Biochemist: The chemical problem here is a mixed surface. The target is an HTH arsR-type domain-containing protein from bacteria, and the site combines greasy leucine and alanine patches with acidic glutamates and an aspartate, a pair of arginines, and polar glutamine and asparagine. A binder has to bury oil without stranding charge. The binder is a nanobody, numbered sequentially along the chain shown.
Target: MQMAHNGTMSPEALILVAARFKVLAEPTRLQILQLLRNGEASVNELTEAVASTQPNVSKHLRVLQEADLVARRQDGNNVFYSIADKTVFKLCDVVCGSLKNKFEEQAAIFA
Starting nanobody: DVQLQASGGGSVQAGGSLRLSCVASQNITSFNSMGWYRQVPGSQRERVALIKGDSTEYAGSVEGRFTISRDNAKNSIYLQMNNLKPEDSAVYYCRALYGAFYWGQGTQVTVSS

Predicted structure:
């Protein structure tokens, strides 16, 4: 049995990394991040695009903000969100690329 | 990736008219919505007009003066701006929603009194 006492990350780092993946393990939150890729958007605009309720979208935005993935800006009566950590897209692009390659390999078996 | 090209800006005297055009790089019939936004330097970008399916929406400040329209055959939307006022001076942007938000480059509208 391997005792994992001397990894490349501290126990504290492992908790933080796992928490980041847990935040990203939600299709609605991934969709919100993609919608914000090219600039900020209001809560109303995000709600329209996600085709969900405003309370549900606001809940996901709060989770993303608490994880420092999005930033909130208030301008009068309007609230806007923007990407706070662009490196999240590098992670998503790697995962998407890997999945695409897997499905293309599976499709090629039947060609 | 959707590319949008806005054009039709220029200078006009108050009371005049302009027509803005926005051409998409692909078929727009599958887009969730398209719209026009404007921004004055130092201010926030504001929505001017939106077209979504058969519905249109306008900011109160432009209602009755501006008309958004769509030509699917040309992959384009338009903004007809009538009775222009100096406060309409801004950089105008078109936006499409198609899985994400896509923005065109701005076109300057200047209304002199």
């Amino acid at each position: 049995m391997q005792m994992a006492h001397n990894g490349t990350m501290s126990p504290e780092a492992l908790i933080l990394v796992a928490a980041r993946f847990k935040v990203l393990a939600e299709p609605t939150r991934l969709q919100i991040l993609q919608l914000l890729r090219n600039g900020e958007a209001s809560v109303n605009e995000l709600t329209e695009a996600v085709a969900s309720t405003q309370p549900n979208v606001s809940k996901h935005l709060r989770v993303l903000q608490e994880a420092d993935l999005v930033a909130r800006r208030q301008d009068g009566n309007n609230v806007f969100y923007s990407i706070a950590d662009k490196t999240v897209f590098k992670l998503c692009d790697v995962v998407c690329g890997s999945l695409k390659n897997k499905f293309e390999e599976q499709a090629a078996i039947f060609a | 990736d959707v590319q949008l090209q806005a054009s039709g800006g220029g200078s006009v005297q108050a009371g005049g008219s302009l027509r803005l055009s926005c051409v998409a790089s692909q078929n727009i019939t599958s887009f969730n919505s398209m719209g026009w936004y404007r921004q004055v330097p130092g201010s926030q970008r504001e929505r001017v007009a939106l077209i979504k399916g058969d519905s249109t929406e306008y900011a109160g400040s432009v209602e009755g003066r501006f008309t958004i329209s769509r030509d699917n055959a040309k992959n384009s939307i338009y903004l007809q701006m009538n009775n222009l006022k100096p406060e309409d001076s801004a950089v105008y942007y078109c936006r499409a929603l198609y899985g994400a938000f896509y923005w065109g480059q701005g076109t300057q509208v200047t209304v002199s009194s």

Structural biologist: Keep in mind that both the structures and the binding outcomes come from computed models of the complex, not from measurements. For the starting nanobody, the model doesn't settle on a trustworthy pose, so its contacts can't be read. That starting sequence is our first baseline.

Biochemist: If you have time, could you tell me whether aspartate in place of Ser33, in the first binding loop (CDR1), together with aspartate in place of Phe101, in the third (CDR3), gives the target a stronger partner than the baseline?

Structural biologist: No, a weaker one is predicted, and the baseline stays. Neither the old nor the new side chains can be placed reliably against the target. My inference is that two added negative charges sit badly with a site rich in glutamates, but the pair can't be separated here.

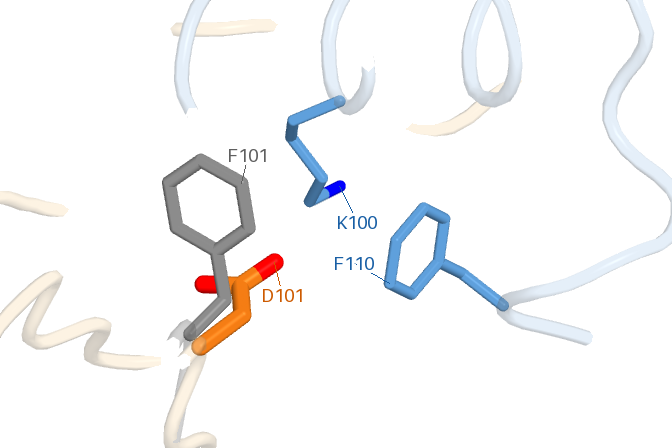
Close-up of aspartate in place of Phe101, with the old side chain in gray, the new one in orange, and the target's Lys100 and Phe110 in blue; the old binder is laid onto the new pose. Here and below, any dashes link polar atoms that lie close in one sampled model; a bond that most other predictions lack is treated as absent in the text.

Biochemist: Tell me what alanine in place of Leu97 and tyrosine in place of Phe101, both in CDR3, do to affinity for the target.

Structural biologist: Together they are predicted to lower it, so the baseline is unchanged. One substitution trims a greasy side chain and the other adds a hydroxyl to an aromatic ring. With no dependable pose before or after, the contacts don't say which of them matters.

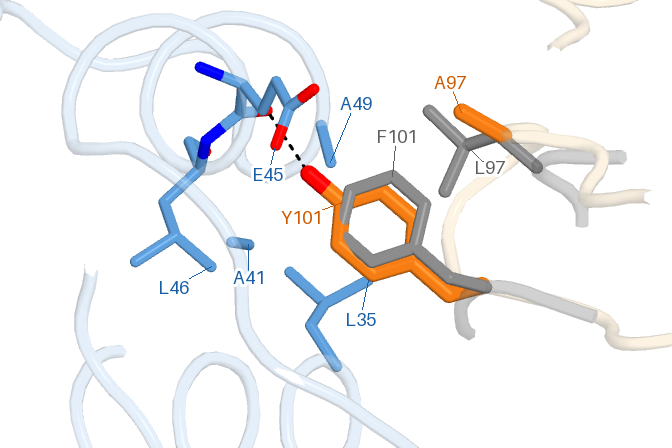
Close-up of tyrosine in place of Phe101 and alanine in place of Leu97, with the target's Leu35, Ala41, Glu45, Leu46 and Ala49.

Biochemist: Do isoleucine in place of Leu97 and proline in place of Tyr102, near the end of CDR3, raise, lower or preserve binding to the target?

Structural biologist: The prediction is that they lower it, and the baseline holds. Leucine and isoleucine are close in size and greasiness, whereas proline removes an aromatic ring and stiffens the chain. That makes proline the likelier culprit, but only as an inference, since the model can't place either residue with confidence.

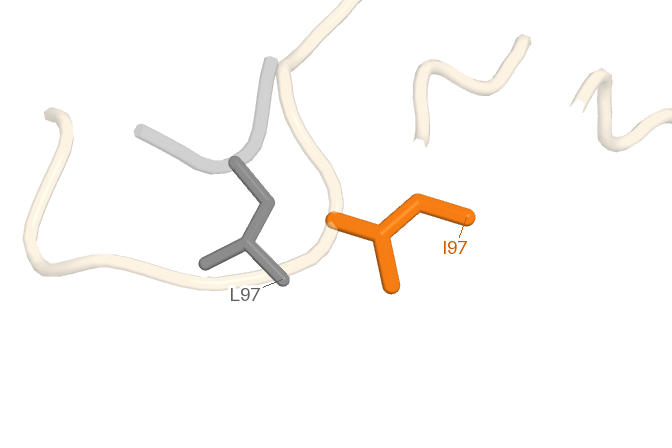
Close-up of isoleucine in place of Leu97, with the old binder laid onto the new pose and no target residue near enough to be drawn.

Biochemist: Would isoleucine in place of Phe101 with methionine in place of Tyr102 make a stronger partner for the target than the baseline?

Structural biologist: No, an equivalent one, as far as the model can tell, so nothing is carried forward. Both substitutions swap an aromatic ring for a flexible or branched greasy chain. Keeping the hydrophobic character may be why the prediction barely moves, though the pose is too uncertain to show it.

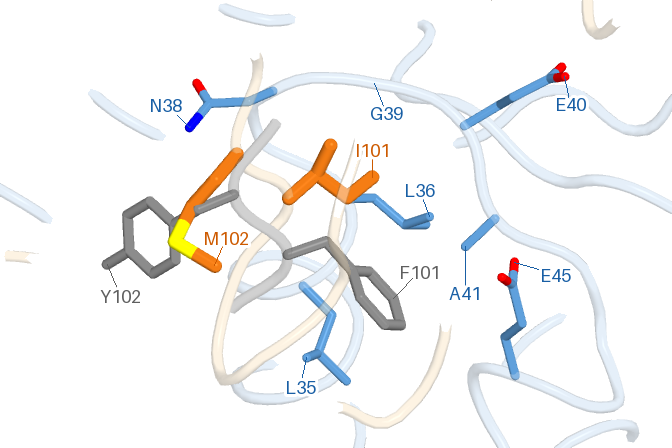
Close-up of isoleucine in place of Phe101 and methionine in place of Tyr102, with target residues Leu35, Leu36, Asn38, Gly39, Glu40, Ala41 and Glu45.

Biochemist: What do lysine in place of Ser33 and isoleucine in place of Phe101 do to affinity for the target?

Structural biologist: They lower it, by prediction, and the baseline stays. The same isoleucine came through the previous design without a loss, which throws some suspicion on the lysine. The partner substitution differed, however, so that isn't proof, and once again no reliable contacts are available.

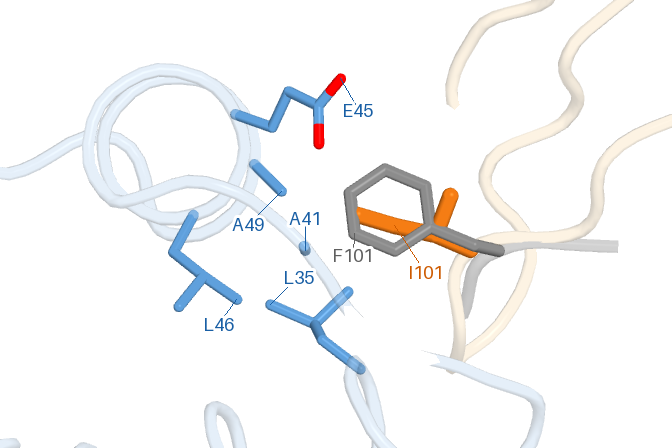
Close-up of isoleucine in place of Phe101, with the target's Leu35, Ala41, Glu45, Leu46 and Ala49.

Biochemist: Moving to the second binding loop, CDR2: does threonine in place of Leu50 raise, lower or preserve binding to the target?

Structural biologist: Binding is predicted to be preserved, so the baseline doesn't change. Threonine is smaller and more polar than leucine. The flat result hints that this position doesn't depend on a greasy side chain, but the model gives no firm contact to confirm it.

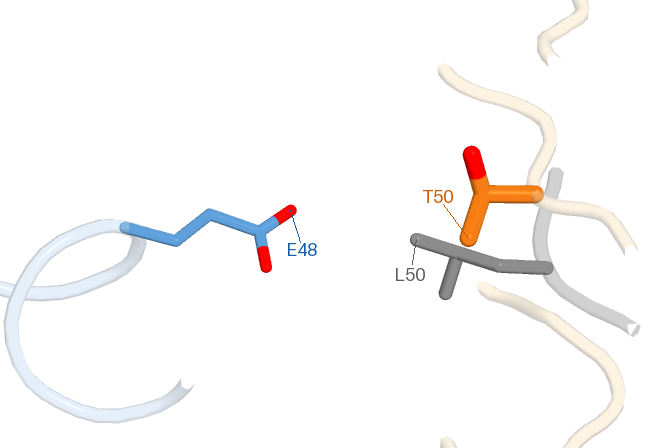
Close-up of threonine in place of Leu50, with the target's Glu48.

Biochemist: Consider tyrosine in place of Leu50 along with leucine in place of Lys52, also in CDR2. Is that a stronger partner for the target than the baseline?

Structural biologist: No, a weaker one is expected, and the baseline remains. The pair adds a bulky ring and removes a positive charge. Losing that charge near an acidic surface is a reasonable suspect, but the two changes aren't isolated and the pose is unresolved on both sides.

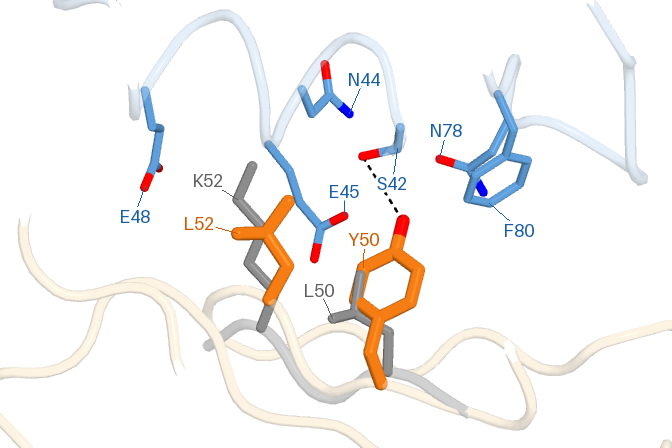
Close-up of tyrosine in place of Leu50 and leucine in place of Lys52, with the old binder laid onto the new pose and target residues Ser42, Asn44, Glu45, Glu48, Asn78 and Phe80.

Biochemist: Tell me what phenylalanine in place of Ser33, on its own, does to affinity for the target.

Structural biologist: It leaves affinity unchanged in the prediction, so serine stays in the baseline. A small polar side chain becomes a large greasy ring, with no net gain or loss. No contact can be trusted in either model, so the reason stays open.

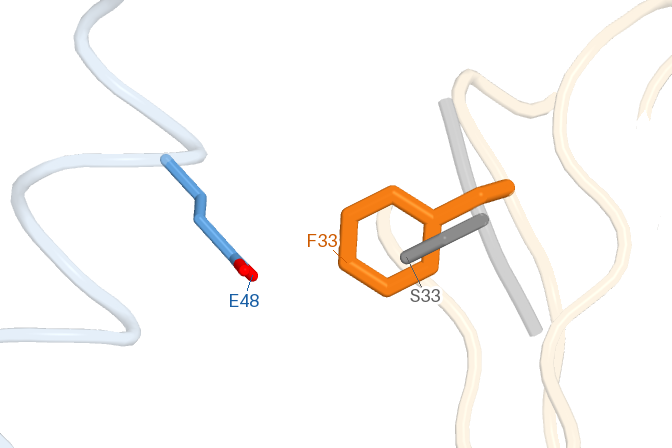
Close-up of phenylalanine in place of Ser33, with the target's Glu48.

Biochemist: Do serine in place of Asn32 and tryptophan in place of Ser33, neighbors in CDR1, raise, lower or preserve binding to the target?

Structural biologist: They are predicted to raise it, and both are carried into a new baseline. Even so, neither new side chain holds a steady contact with the target in this model, so the contacts don't explain the gain. Phenylalanine alone at 33 was neutral, so a big ring there isn't a sufficient account, and the credit belongs to the pair.

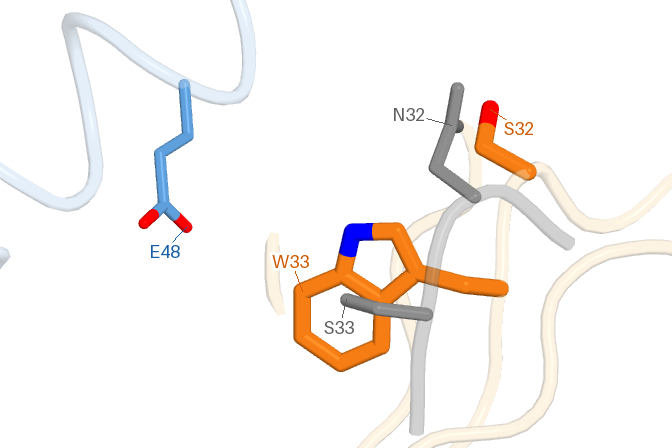
Close-up of tryptophan in place of Ser33 and serine in place of Asn32, with the target's Glu48.

Biochemist: On that baseline, does phenylalanine in place of Tyr98, in CDR3, give the target a stronger partner?

Structural biologist: Yes, a stronger one is predicted, and Phe98 joins the baseline. Tyr98 had no lasting contact with the target, and Phe98 only grazes the target's Arg37. The new contacts lie elsewhere: the binder's Trp33 now rests against Glu45 and hydrogen-bonds to Glu48, and the binder's Tyr37 hydrogen-bonds to Glu45. How losing one hydroxyl leads to this isn't visible in the contacts.

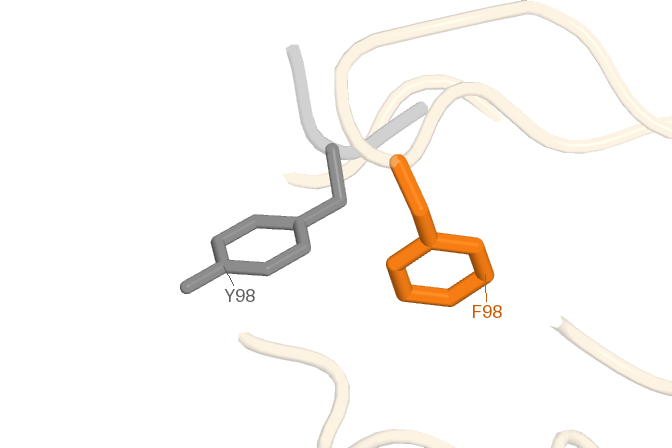
Close-up of phenylalanine in place of Tyr98, with no target residue near enough to be drawn.

Biochemist: What does asparagine in place of Gly99, the next CDR3 residue, do to affinity for the target?

Structural biologist: It lowers affinity by a large margin, according to the model, so glycine stays. Gly99 lightly brushed the target's Gln34, Leu35 and Arg37; Asn99 keeps only the first two. Trp33 loses its hold on Glu45 and Glu48, and the binder's Lys52 loses its hydrogen bond to the backbone of Glu48. I infer that a side chain where there was none crowds the loop in this setting.

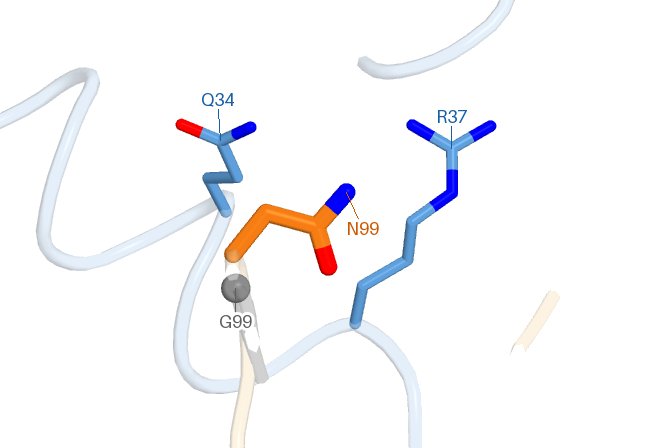
Close-up of asparagine in place of Gly99, with the target's Gln34 and Arg37.

Biochemist: Does leucine in place of Tyr102 raise, lower or preserve binding to the target?

Structural biologist: Preserves it, by prediction, and the baseline keeps its tyrosine. Tyr102 lies against the target's Asn38, and Leu102 does the same. The likely reading is that this contact needs some side-chain bulk but not an aromatic ring.

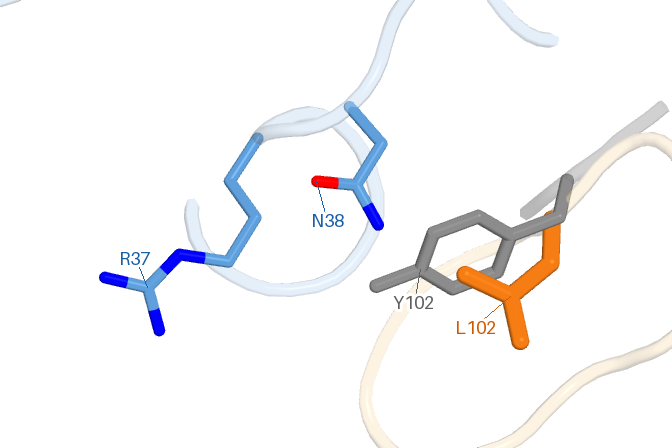
Close-up of leucine in place of Tyr102, with the target's Arg37 and Asn38.

Biochemist: Now take that same leucine in place of Tyr102, plus serine in place of Arg95, at the start of CDR3. Is the result a stronger partner than the baseline?

Structural biologist: No, a far weaker one is predicted, and the baseline stands. Arg95 had formed a salt bridge with the target's Glu45, leaned against it, and hydrogen-bonded to the backbone of Glu40. With serine there, the model no longer finds a dependable pose. Leucine at 102 was neutral alone, so the loss points mainly to Arg95, whose positive charge serine can't replace.

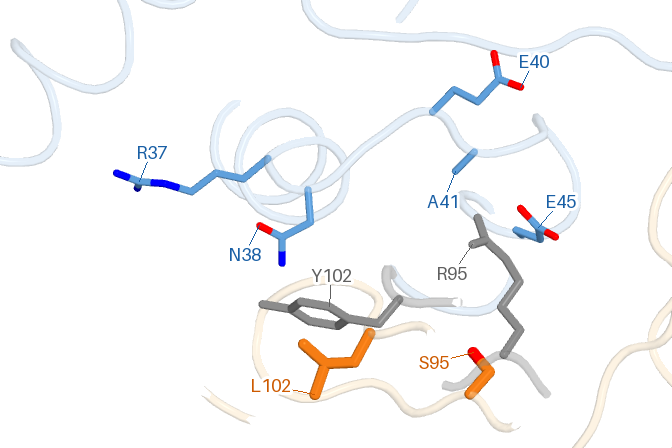
Close-up of serine in place of Arg95 and leucine in place of Tyr102, with the target's Arg37, Asn38, Glu40, Ala41 and Glu45.

Biochemist: Tell me what alanine in place of Leu97 combined with asparagine in place of Gly99 does to affinity for the target.

Structural biologist: It raises affinity by a large margin, in the prediction, and both substitutions enter the baseline. Leu97 had pressed against the target's Leu35 and Ala49, while Ala97 only skims Ala49. Asn99 now hydrogen-bonds to Arg37. In CDR1, Ser32 gains contact with Ala49, including a hydrogen bond to its backbone, and Trp33 trades its hydrogen bond to Glu48 for one to the backbone of Glu45. Some contacts go: Arg95 no longer leans on Glu45, and Tyr102 leaves Asn38. Since asparagine alone did badly, I infer that the smaller residue at 97 makes room for it. Alanine alone hasn't been tested on this baseline.

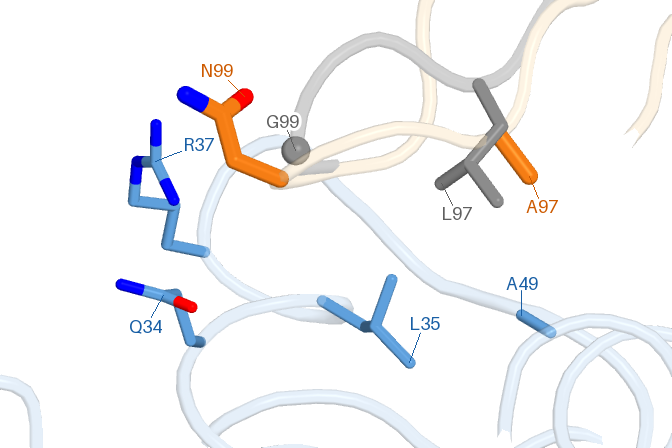
Close-up of asparagine in place of Gly99 and alanine in place of Leu97, with the target's Gln34, Leu35, Arg37 and Ala49.

Biochemist: With those in place, does histidine in place of Lys52 raise, lower or preserve binding to the target?

Structural biologist: The prediction is that it lowers it, so lysine stays. Histidine keeps the hydrogen bond to the backbone of the target's Glu48 and even rests against that residue. But Ser32 loses its contacts with Ala49, and Trp33 shifts its hydrogen bond from the backbone of Glu45 to Glu48. One likely factor is charge: lysine is reliably positive beside an acidic residue, and histidine is mostly neutral.

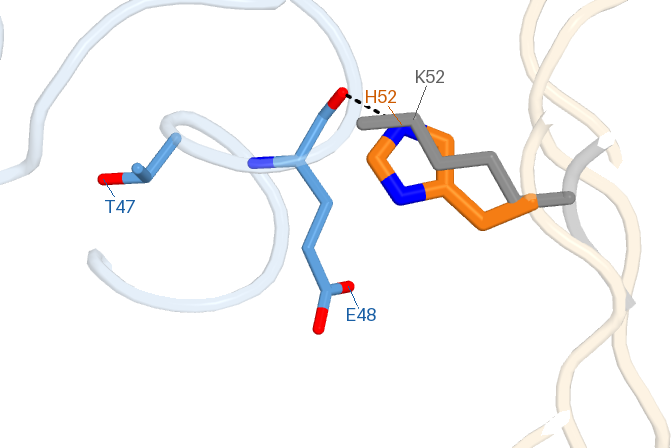
Close-up of histidine in place of Lys52, with the target's Thr47 and Glu48.

Biochemist: Would isoleucine in place of Ala100, in the middle of CDR3, give the target a stronger partner than the baseline?

Structural biologist: No, a much weaker one is predicted, and alanine is kept. Ala100 sits snugly against the target's Arg37. Ile100 presses on Gln34 and Asn38 instead. The backbone of Asn99 picks up a hydrogen bond to Gln34, but the backbone-to-backbone hydrogen bond between the binder's Phe101 and the target's Leu35 is lost. The extra bulk probably displaces the loop.

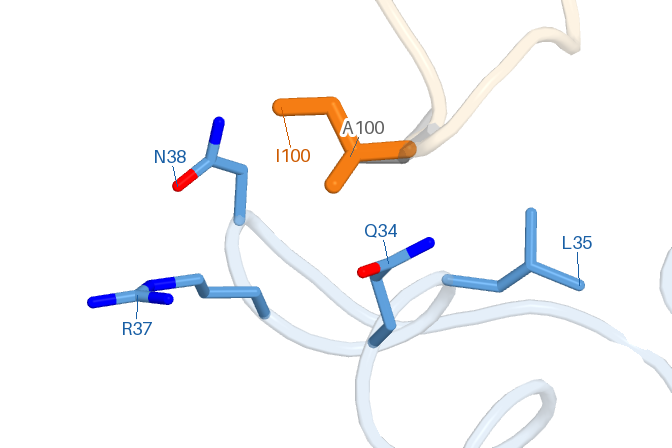
Close-up of isoleucine in place of Ala100, with the target's Gln34, Leu35, Arg37 and Asn38.

Biochemist: What does aspartate in place of Phe101, this time alone, do to affinity for the target?

Structural biologist: It lowers affinity sharply, by prediction, and phenylalanine stays. Phe101 is buried against the target's Leu35, Ala41, Glu45, Leu46 and Ala49, and its backbone pairs with that of Leu35. With aspartate, no trustworthy pose is left. A negative charge is a poor replacement for a greasy ring among leucines and alanines, with a glutamate close by.

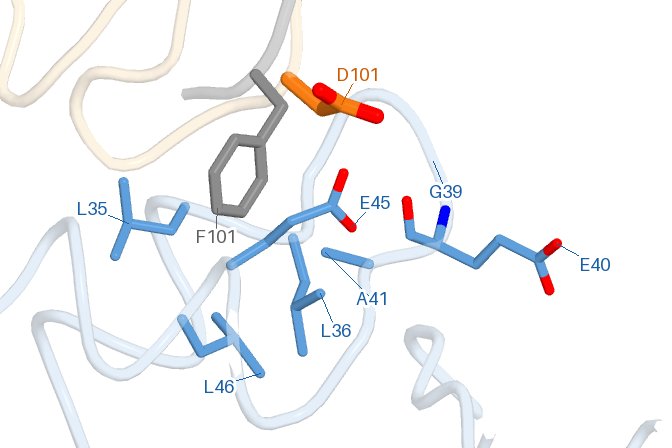
Close-up of aspartate in place of Phe101, laid onto the earlier design's pose, with the target's Leu35, Leu36, Gly39, Glu40, Ala41, Glu45 and Leu46.

Biochemist: Do valine in place of Phe98 and glycine in place of Ala100 raise, lower or preserve binding to the target?

Structural biologist: Together they are predicted to lower it greatly, so the baseline is unchanged. Position 98 only grazes Leu35 with either side chain. Gly100 gives up the close fit against Arg37 for faint touches on Gln34, Leu35 and Asn38. Ser32 loses its hydrogen bond to the backbone of Ala49, and Phe101 loses its backbone pairing with Leu35. Both substitutions remove greasy bulk, which may be the cause, but their shares can't be divided.

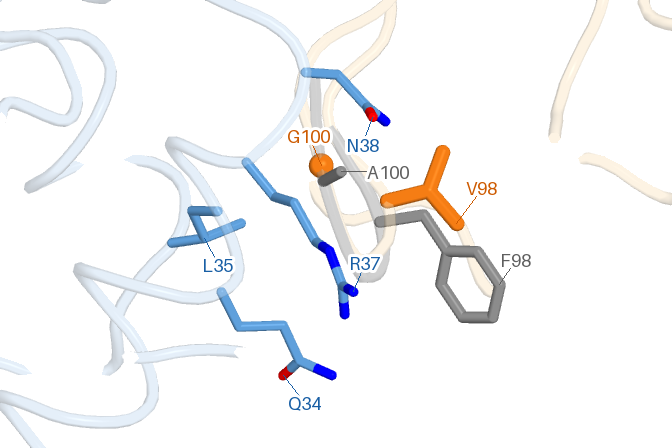
Close-up of glycine in place of Ala100 and valine in place of Phe98, with the target's Gln34, Leu35, Arg37 and Asn38.

Biochemist: And histidine in place of Trp33 with histidine in place of Ala100: is that a stronger partner for the target than the baseline?

Structural biologist: No, a far weaker one, the model predicts, and the baseline stays. Trp33 had rested on Glu45, Glu48 and Ala49 and hydrogen-bonded to the backbone of Glu45. His33 keeps only Glu48 and Ala49. His100 still touches Arg37 and adds Asn38 and a hydrogen bond to the backbone of Gln34. Against that, Ser32 no longer rests on Ala49, Arg95 loses the backbone of Glu40, and Phe101 again loses its pairing with Leu35. A smaller, more polar ring at 33 and a larger side chain at 100 could each contribute.

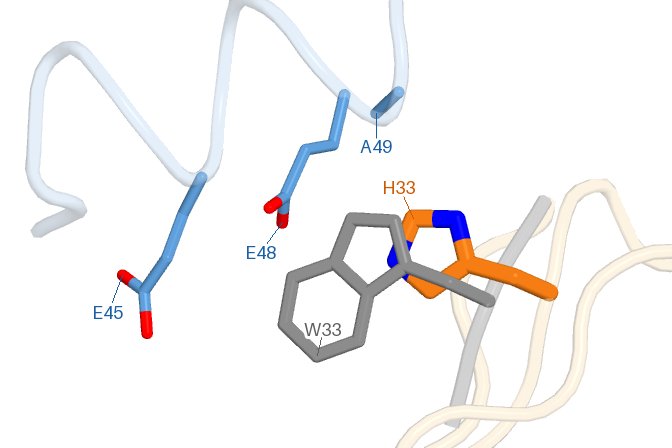
Close-up of histidine in place of Trp33, with the target's Glu45, Glu48 and Ala49.

Biochemist: Which design does that leave as the overall best?

Structural biologist: The baseline that gained Ala97 and Asn99. It differs from the starting nanobody by five substitutions: serine in place of Asn32, tryptophan in place of Ser33, alanine in place of Leu97, phenylalanine in place of Tyr98, and asparagine in place of Gly99. It is predicted to bind far better than the start, and its modeled interface is a confident one.
Best design: DVQLQASGGGSVQAGGSLRLSCVASQNITSFSWMGWYRQVPGSQRERVALIKGDSTEYAGSVEGRFTISRDNAKNSIYLQMNNLKPEDSAVYYCRAAFNAFYWGQGTQVTVSS

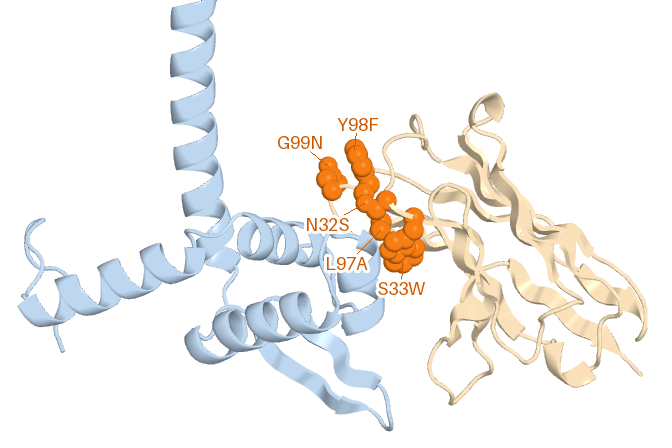
The whole final complex, with the target in pale blue, the binder in pale orange, and the side chains that differ from the start as orange spheres.

Biochemist: So what does this target want from a binder?

Structural biologist: The predictions favor a greasy anchor ringed by matched charges. The anchor is Phe101, set among the target's Leu35, Ala41, Leu46 and Ala49. Aspartate there is the clearest thing to avoid. Tyrosine and isoleucine were tried only alongside other substitutions, so their standing is unsettled.

Biochemist: And the charges?

Structural biologist: Keep positive side chains facing the target's glutamates. Arg95 meets Glu45, and losing it appears costly. Lys52 reaches the backbone of Glu48, and histidine is a weaker stand-in. In the framework, Arg47 forms a salt bridge with Glu48, Tyr37 hydrogen-bonds to Glu45, and Gln44 hydrogen-bonds to Asp75, though none of these three was varied. The binder's Glu57 lies near Glu48, a like-charge pairing that might be worth relieving, also untested.

Biochemist: What about the residues around the anchor?

Structural biologist: Position 100 wants to stay small but not bare: isoleucine alone did far worse, and glycine and histidine failed in company. Each time, Phe101 lost its backbone pairing with Leu35. Asparagine at 99 can reach Arg37, but it is favored only with alanine at 97. At 98, phenylalanine is favored over tyrosine, while valine is in doubt because it came with Gly100. In CDR1, tryptophan at 33 with serine at 32 is the favored pair, and charged residues at 33 appeared only in losing pairs. Positions 50 and 102 look more forgiving: threonine at 50 and leucine at 102 were neutral, though proline at 102 deserves caution. All of this is what the models favor, and whether any of these designs truly binds remains unknown.